The starting design was a 125-residue nanobody modelled against an HNH domain-containing protein from Nostocales. All three of its CDR loops met the target, gathering around a cysteine-containing loop and the neighbouring helices.

Target: MLTKKICIEYYGINCYVCGFNFEKFYGEIGQGFTHIHHLISLSQINQEYEVYPVQDLRPVCPNCHAMIHRKNPPYTIEQIKNILE

Starting design: QVQLVESGGGVVQPGRSLRLSCAASGSIKHINSMGWYRQAPGKQRELVASIYKVFGFTNYADSVKGRFTISRDNSKNTMYLQMNSLKPEDTAVYYCYAEKMDYEPPLPLTFYDYWGQGTQVTVSS

The predicted pose of the binder on its target:
């Protein structure tokens, strides 16, 4: 199963935080490009973990993804969106 | 919902400059990007320049690079296109464009396109 592919199919390729689309601005080299953010940190899970692509994953651009992880536990998507607004 | 009003078009001689403005009003929260398209008679509408709201990234058609500059004044919700060294081939109707992002978590993003009515730019010798 390709959890990233399912996530992108459901949410699209645009950054869920800021809306950025790599293909729109970089052309063909940007096609299909995004980072994937896990809403629940995998480093904090001690047990077998099932990833639900729609529930647990969001596409994010590298810039927003980096900002999310400036602290531990990470900022929420809502917190980053509020800073950007 | 979103209204875009262009201004600044006109008739100029080759080599001269014009500055286009696009004022956005209405429900302008979550505008993701803005830009300028142009359409000459008998041709397809083409992207001239765009600017992304959050990071300020810009993109230009090859035919206008180095001559045109897109910018935005966030305090006025206004976008500008400075057009220098105008050529007859720049003659077209110029359209302001905005893409609005509809954010309703946990739903996927939806994007809406808004267009101005266009402003004529004529570069004639």
């Amino acid at each position: 199963m390709l959890t990233k592919k399912i996530c992108i199919e459901y949410y699209g390729i645009n950054c869920y935080v800021c809306g950025f689309n790599f293909e729109k601005f970089y052309g063909e080299i940007g096609q299909g490009f995004t980072h994937i953010h896990h809403l629940i940190s995998l480093s904090q899970i001690n047990q077998e973990y099932e990833v639900y692509p729609v529930q647990d994953l969001r596409p994010v651009c590298p810039n927003c993804h980096a900002m999310i992880h400036r602290k531990n536990p990470p900022y929420t998507i809502e917190q980053i969106k509020n800073i950007l607004e | 919902q979103v209204q875009l009003v262009e201004s600044g078009g006109g008739v100029v001689q080759p080599g001269r400059s014009l500055r286009l403005s696009c004022a956005a009003s209405g429900s302008i929260k979550h505008i993701n990007s803005m830009g300028w398209y142009r359409q000459a008679p008998g041709k397809q509408r083409e992207l001239v320049a765009s600017i992304y709201k959050v990071f300020g990234f810009t993109n230009y058609a090859d035919s206008v690079k180095g001559r045109f500059t897109i910018s935005r004044d966030n305090s006025k919700n206004t976008m500008y296109l400075q057009m220098n060294s105008l050529k007859p081939e720049d003659t077209a109707v110029y359209y302001c464009y905005a893409e609005k992002m509809d954010y309703e978590p946990p739903l996927p993003l939806t994007f809406y396109d808004y267009w101005g009515q266009g402003t004529q730019v004529t570069v004639s010798s």

Structures and effects alike came from computation, with no experimental measurement. Numbering is sequential along each chain, rather than by an antibody scheme.

CDR1 reached target Glu85, CDR2 lay against target Gly19, Phe20 and Phe25, and CDR3 spread around target Tyr16 and formed a salt bridge from binder Glu99 to target Lys24. Each trial edited the template, meaning the best design so far, and was compared with it.

The first trial changed Pro108 to Leu and Phe111 to Trp in CDR3, and predicted binding was greatly reduced. Pro108 had rested on the target's helical Tyr10 and Tyr11, and Phe111 on target Asn14. The variant found no reliable pose, perhaps through added bulk or lost proline rigidity.

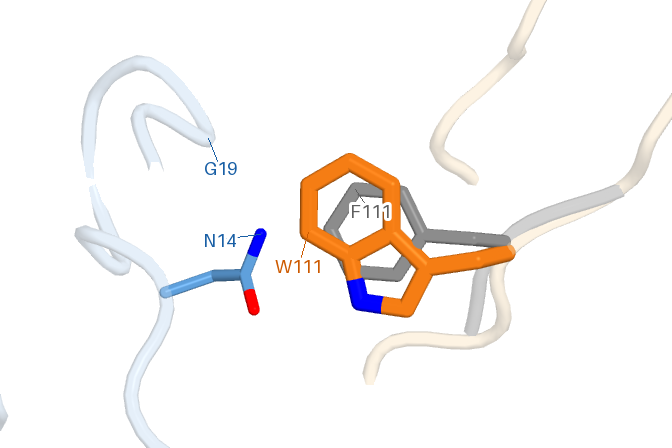
Phe111 to Trp near target Asn14 and Gly19, with the old side chain gray, the new one orange and target residues blue. Here and below, any dashes link polar atoms that lie close in one sampled model; a bond that most other predictions lack is treated as absent in the text.

Asn32 to Asp in CDR1, with Tyr103 to Asn in CDR3, was far inferior by the score. Asn32 had touched target Gly19, while Tyr103 lay against target Tyr16, Glu78 and Lys81 and hydrogen-bonded to Glu78. No dependable pose emerged. Losing that ring seems costly, though the new charge may have contributed.

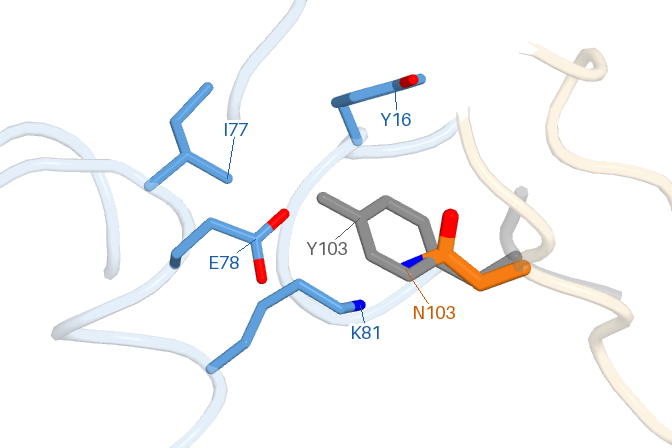
Tyr103 to Asn beside target Tyr16, Ile77, Glu78 and Lys81.

For Phe55 to Tyr in CDR2 and Leu107 to Val in CDR3, the predicted effect was negative. Phe55 had leaned on target Asn63, and the backbone of Leu107 had hydrogen-bonded to target Tyr16. With the variant's placement uncertain, neither the added hydroxyl nor valine's branching could be singled out.

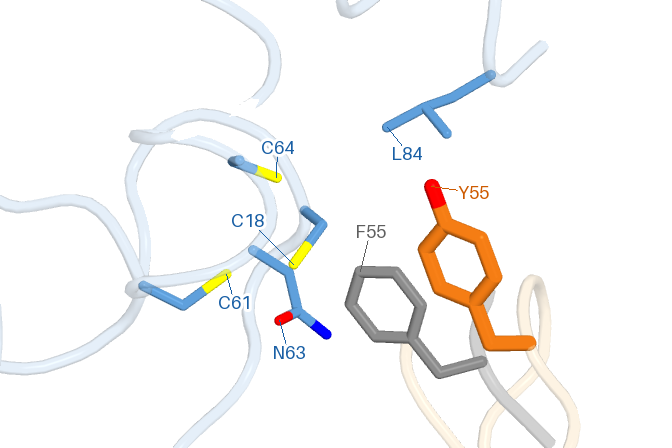
Phe55 to Tyr near target Cys18, Cys61, Asn63 and Cys64.

Next came Ser33 to Thr in CDR1 and Leu107 to Lys, and predicted binding was improved. Position 33 still only grazed target Lys24, and 107 kept its backbone bond to target Tyr16. The gains were elsewhere, suggesting a small resettling: binder Lys53 formed a salt bridge with target Glu85, and binder Phe55 reached target Phe20. Both edits entered the template.

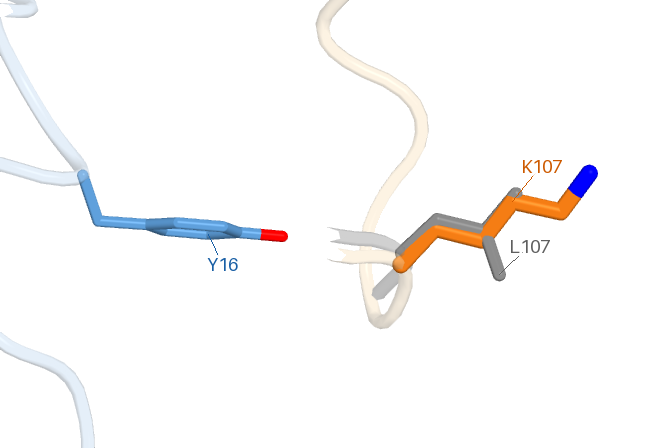
Leu107 to Lys beside target Tyr16.

Tyr52 to Asp in CDR2, paired with Pro106 to Asp in CDR3, had a strongly negative predicted effect. Tyr52 had hydrogen-bonded to the backbone of target Cys18, Gly19 and Phe20 and nestled against target Phe20 and Phe25; Pro106 had a backbone bond to target Tyr11. The pose became unreliable, possibly because a carboxylate is costly to bury against aromatic rings.

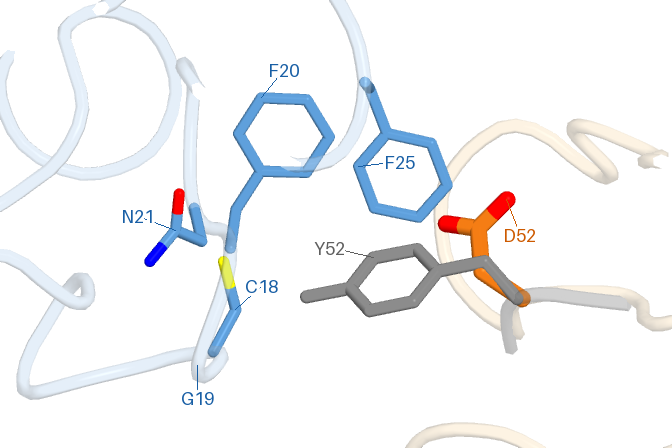
Tyr52 to Asp near target Cys18, Gly19, Phe20 and Phe25.

With His30 to Leu and Thr33 to Ala, both in CDR1, predicted binding was sharply reduced. His30 had held target Glu85 through side-chain and backbone hydrogen bonds, whereas Thr33 hardly met the target. No credible pose remained. Leucine's side chain cannot hydrogen-bond, which makes it the likelier cause.

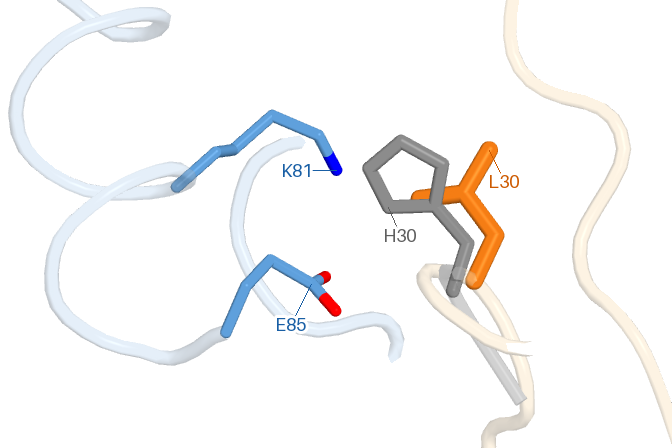
His30 to Leu beside target Lys81 and Glu85.

Changing Tyr103 to Pro and Leu109 to Phe in CDR3 gave a design much inferior by the score. Both original residues had pressed on target Tyr16, and Tyr103 also bonded to target Glu78. The variant could not be placed with confidence. Tyr103 again looked important, although crowding by Phe109 was also possible.

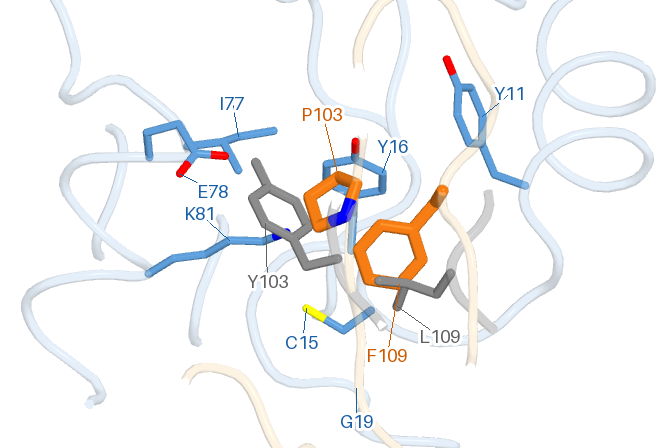
Tyr103 to Pro and Leu109 to Phe around target Tyr16, Glu78 and Lys81.

Phe55 to Trp and Phe57 to Leu, both in CDR2, proved superior by the score and were carried forward. Position 55 kept target Asn63 and traded target Phe20 for Cys18. Leu57 covered target Phe20 and Phe25 as Phe57 had, so an aliphatic side chain apparently sufficed. Binder Tyr52 lost its hydrogen bonds to the target backbone, and the contacts did not explain the gain.

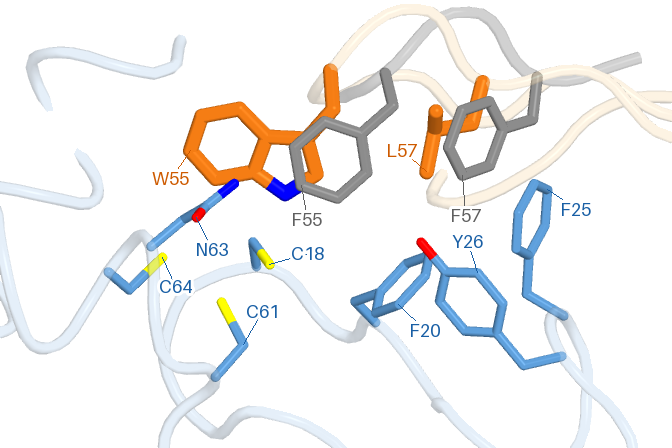
Phe55 to Trp and Phe57 to Leu among target Cys18, Phe20, Phe25 and Asn63.

The following trial changed Ser50 to Arg and Tyr52 to Ala in CDR2, and the predicted effect was positive. Ser50 had made no consistent contact, but Arg50 lay along target Lys24 and Phe25 and hydrogen-bonded to the Lys24 backbone. Ala52 still touched target Phe20 and Phe25, and its small size may have made room for the arginine. Binder Asn32 gained a bond to the backbone of target Gly19, while binder Trp55 and Leu57 reached target Phe20 and Tyr26, respectively. The template took both edits.

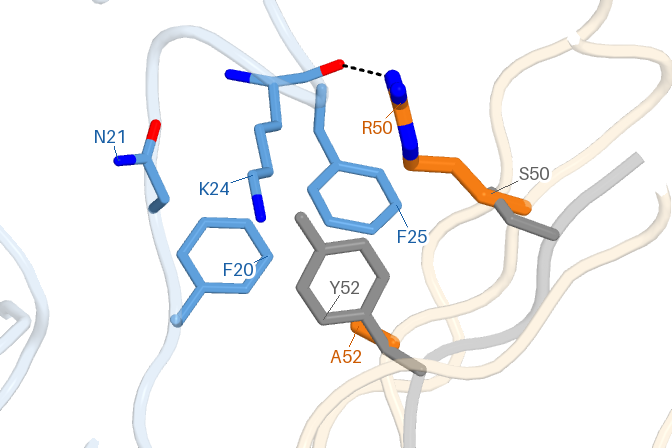
Ser50 to Arg and Tyr52 to Ala beside target Phe20, Lys24 and Phe25.

When Val54 to Ile was combined with Trp55 to Asn in CDR2, predicted binding was greatly reduced. Val54 had sat against target Cys18 and Leu84, and Trp55 had spanned target Cys18, Phe20, Cys61, Asn63 and Cys64. No trustworthy pose was found; either crowding at 54 or lost coverage at 55 could have been responsible.

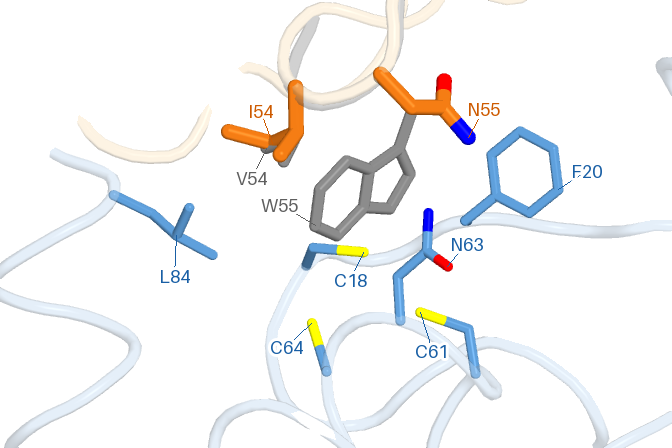
Val54 to Ile and Trp55 to Asn near target Cys18, Phe20, Asn63 and Leu84.

Thr33 to Leu in CDR1 and Pro106 to Asp in CDR3 had a positive predicted effect and were kept. Leu33 settled on target Phe25, which threonine had only brushed. Asp106 formed a salt bridge with Arg58 on a target strand, and its backbone bond moved from target Tyr11 to Tyr16. Binder Glu104 also gained a backbone bond to that Tyr16, though binder Val54 and Trp55 shed some contacts. In hindsight, Asp52 probably caused the earlier setback involving Asp106.

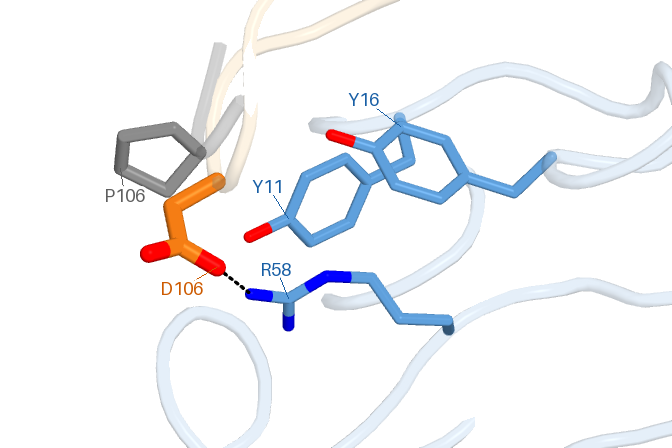
Pro106 to Asp near target Tyr11, Tyr16 and Arg58.

A variant carrying Arg50 to Tyr and Thr58 to His in CDR2 was far inferior by the score. Binder Thr58 had scarcely touched target Phe25, so the loss of a reliable pose more plausibly reflected removing Arg50, with its flexible reach to the backbone of target Lys24.

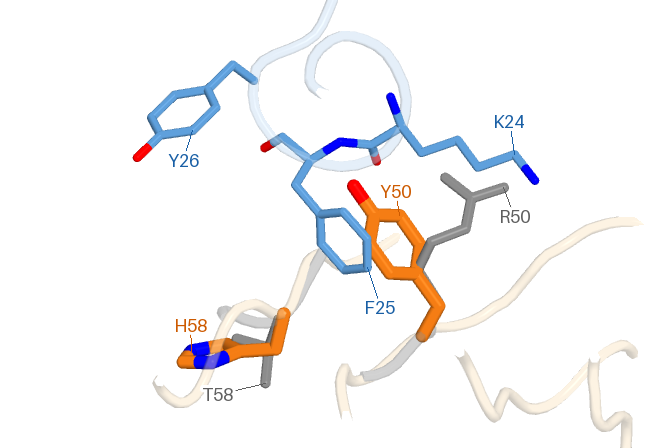
Arg50 to Tyr and Thr58 to His beside target Lys24, Phe25 and Tyr26.

After Asn32 to Thr in CDR1 and Pro108 to Tyr in CDR3, predicted binding was reduced. Thr32 still touched target Gly19 but lacked the hydrogen bond to its backbone, and Tyr108 merely kept proline's contact with target Tyr10. Binder Trp55 gained packing while binder His30, Val54 and Met101 lost some. The missing bond may account for part of the decline.

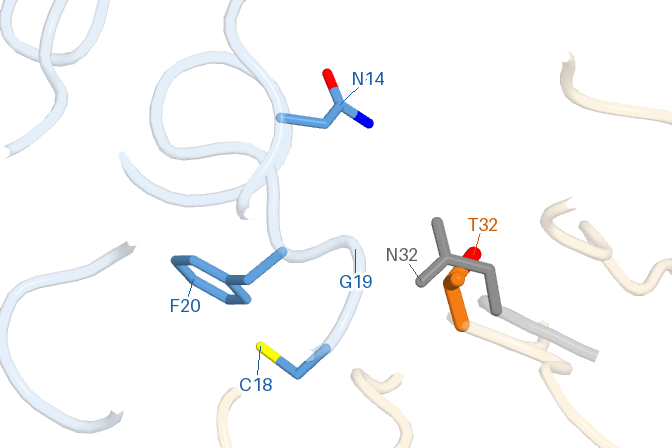
Asn32 to Thr near target Asn14, Cys18, Gly19 and Phe20.

Thr58 to Ile and Asn59 to Val in CDR2 left predicted binding essentially unchanged, and the template stood. As before, 58 skimmed target Phe25 and 59 rested on it, while binder Val54 slipped off target Phe20. Extra hydrophobicity at this edge apparently added little.

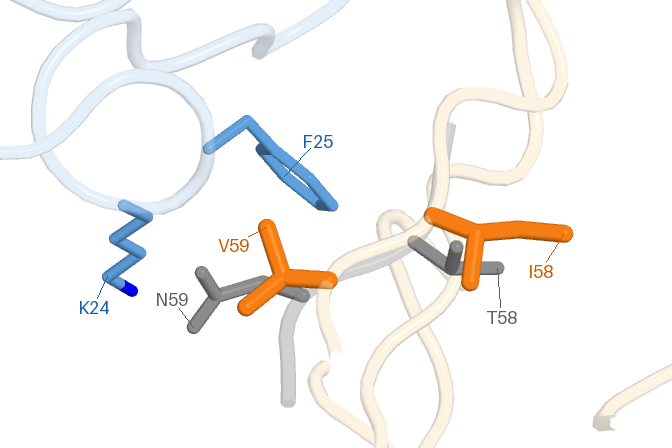
Thr58 to Ile and Asn59 to Val beside target Lys24 and Phe25.

With Trp55 to Asn in CDR2 and Asp102 to Asn in CDR3, the design was superior by the score and became the template. Asn55 kept target Phe20 but gave up target Asn63, and position 102 had no lasting contact either way, leaving the gain unexplained. The result cast suspicion on Ile54 in the earlier pairing with Asn55, although the template had since changed.

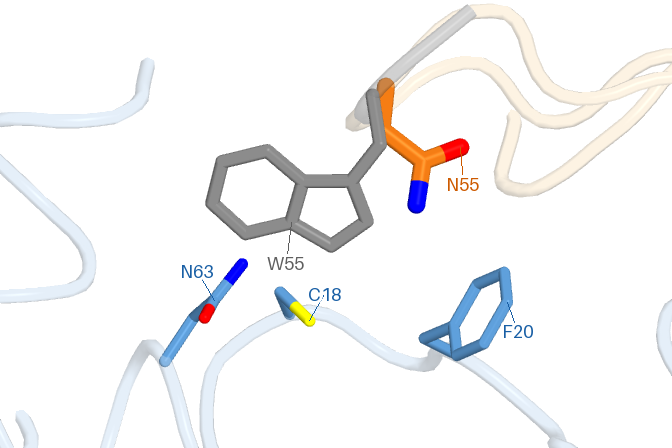
Trp55 to Asn near target Cys18, Phe20 and Asn63.

For Arg50 to Trp in CDR2 and Glu104 to Trp in CDR3, the predicted effect was strongly negative. Arg50 had bonded to the backbone of target Lys24, and the backbone of Glu104 to target Tyr16. No convincing pose survived. An aromatic ring again seemed a poor substitute at 50, though it was never tested alone.

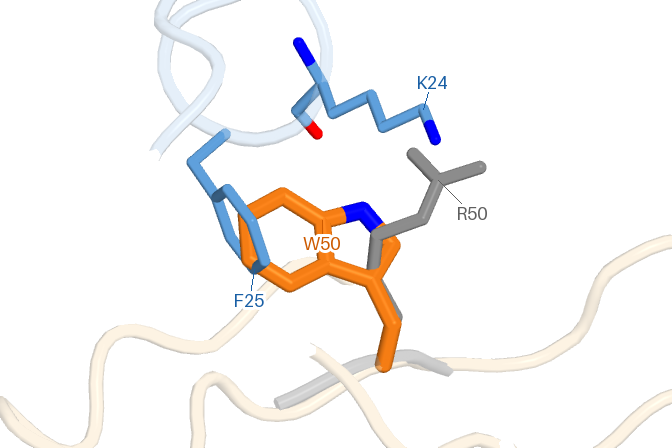
Arg50 to Trp beside target Lys24 and Phe25.

The best design overall came from the trial pairing Asn55 with Asn102. It was far superior to the start by the score, had a confidently modelled interface, and carried Leu33, Arg50, Ala52, Asn55, Leu57, Asn102, Asp106 and Lys107.

Final design: QVQLVESGGGVVQPGRSLRLSCAASGSIKHINLMGWYRQAPGKQRELVARIAKVNGLTNYADSVKGRFTISRDNSKNTMYLQMNSLKPEDTAVYYCYAEKMNYEPDKPLTFYDYWGQGTQVTVSS

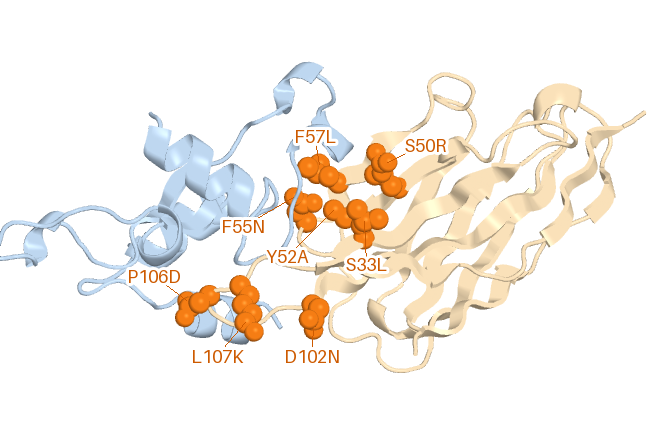
The final complex, with the target pale blue, the binder pale orange and side chains differing from the start as orange spheres.

The predictions favor covering the target's Phe20 and Phe25 patch with aliphatic side chains at binder positions 33, 52, 54 and 57, flanked by Arg50 and Asn32 bonding to the target backbone at Lys24 and Gly19. Around target Tyr16, they favor binder Tyr103 and Leu109, backbone bonds from 104, 106 and 107, and proline at 108. Polar partners complete the interface: binder Lys29 and His30 for target Glu85, binder Glu99 for target Lys24, and binder Asp106 for target Arg58. Binder position 55 needs no large ring, and 58 and 59 show some tolerance. Since edits came in pairs, the cautions are inferences: avoid aromatics at 50, an acid at 52, extra bulk at 54, 108 or 111, and the loss of His30, Asn32 or Tyr103.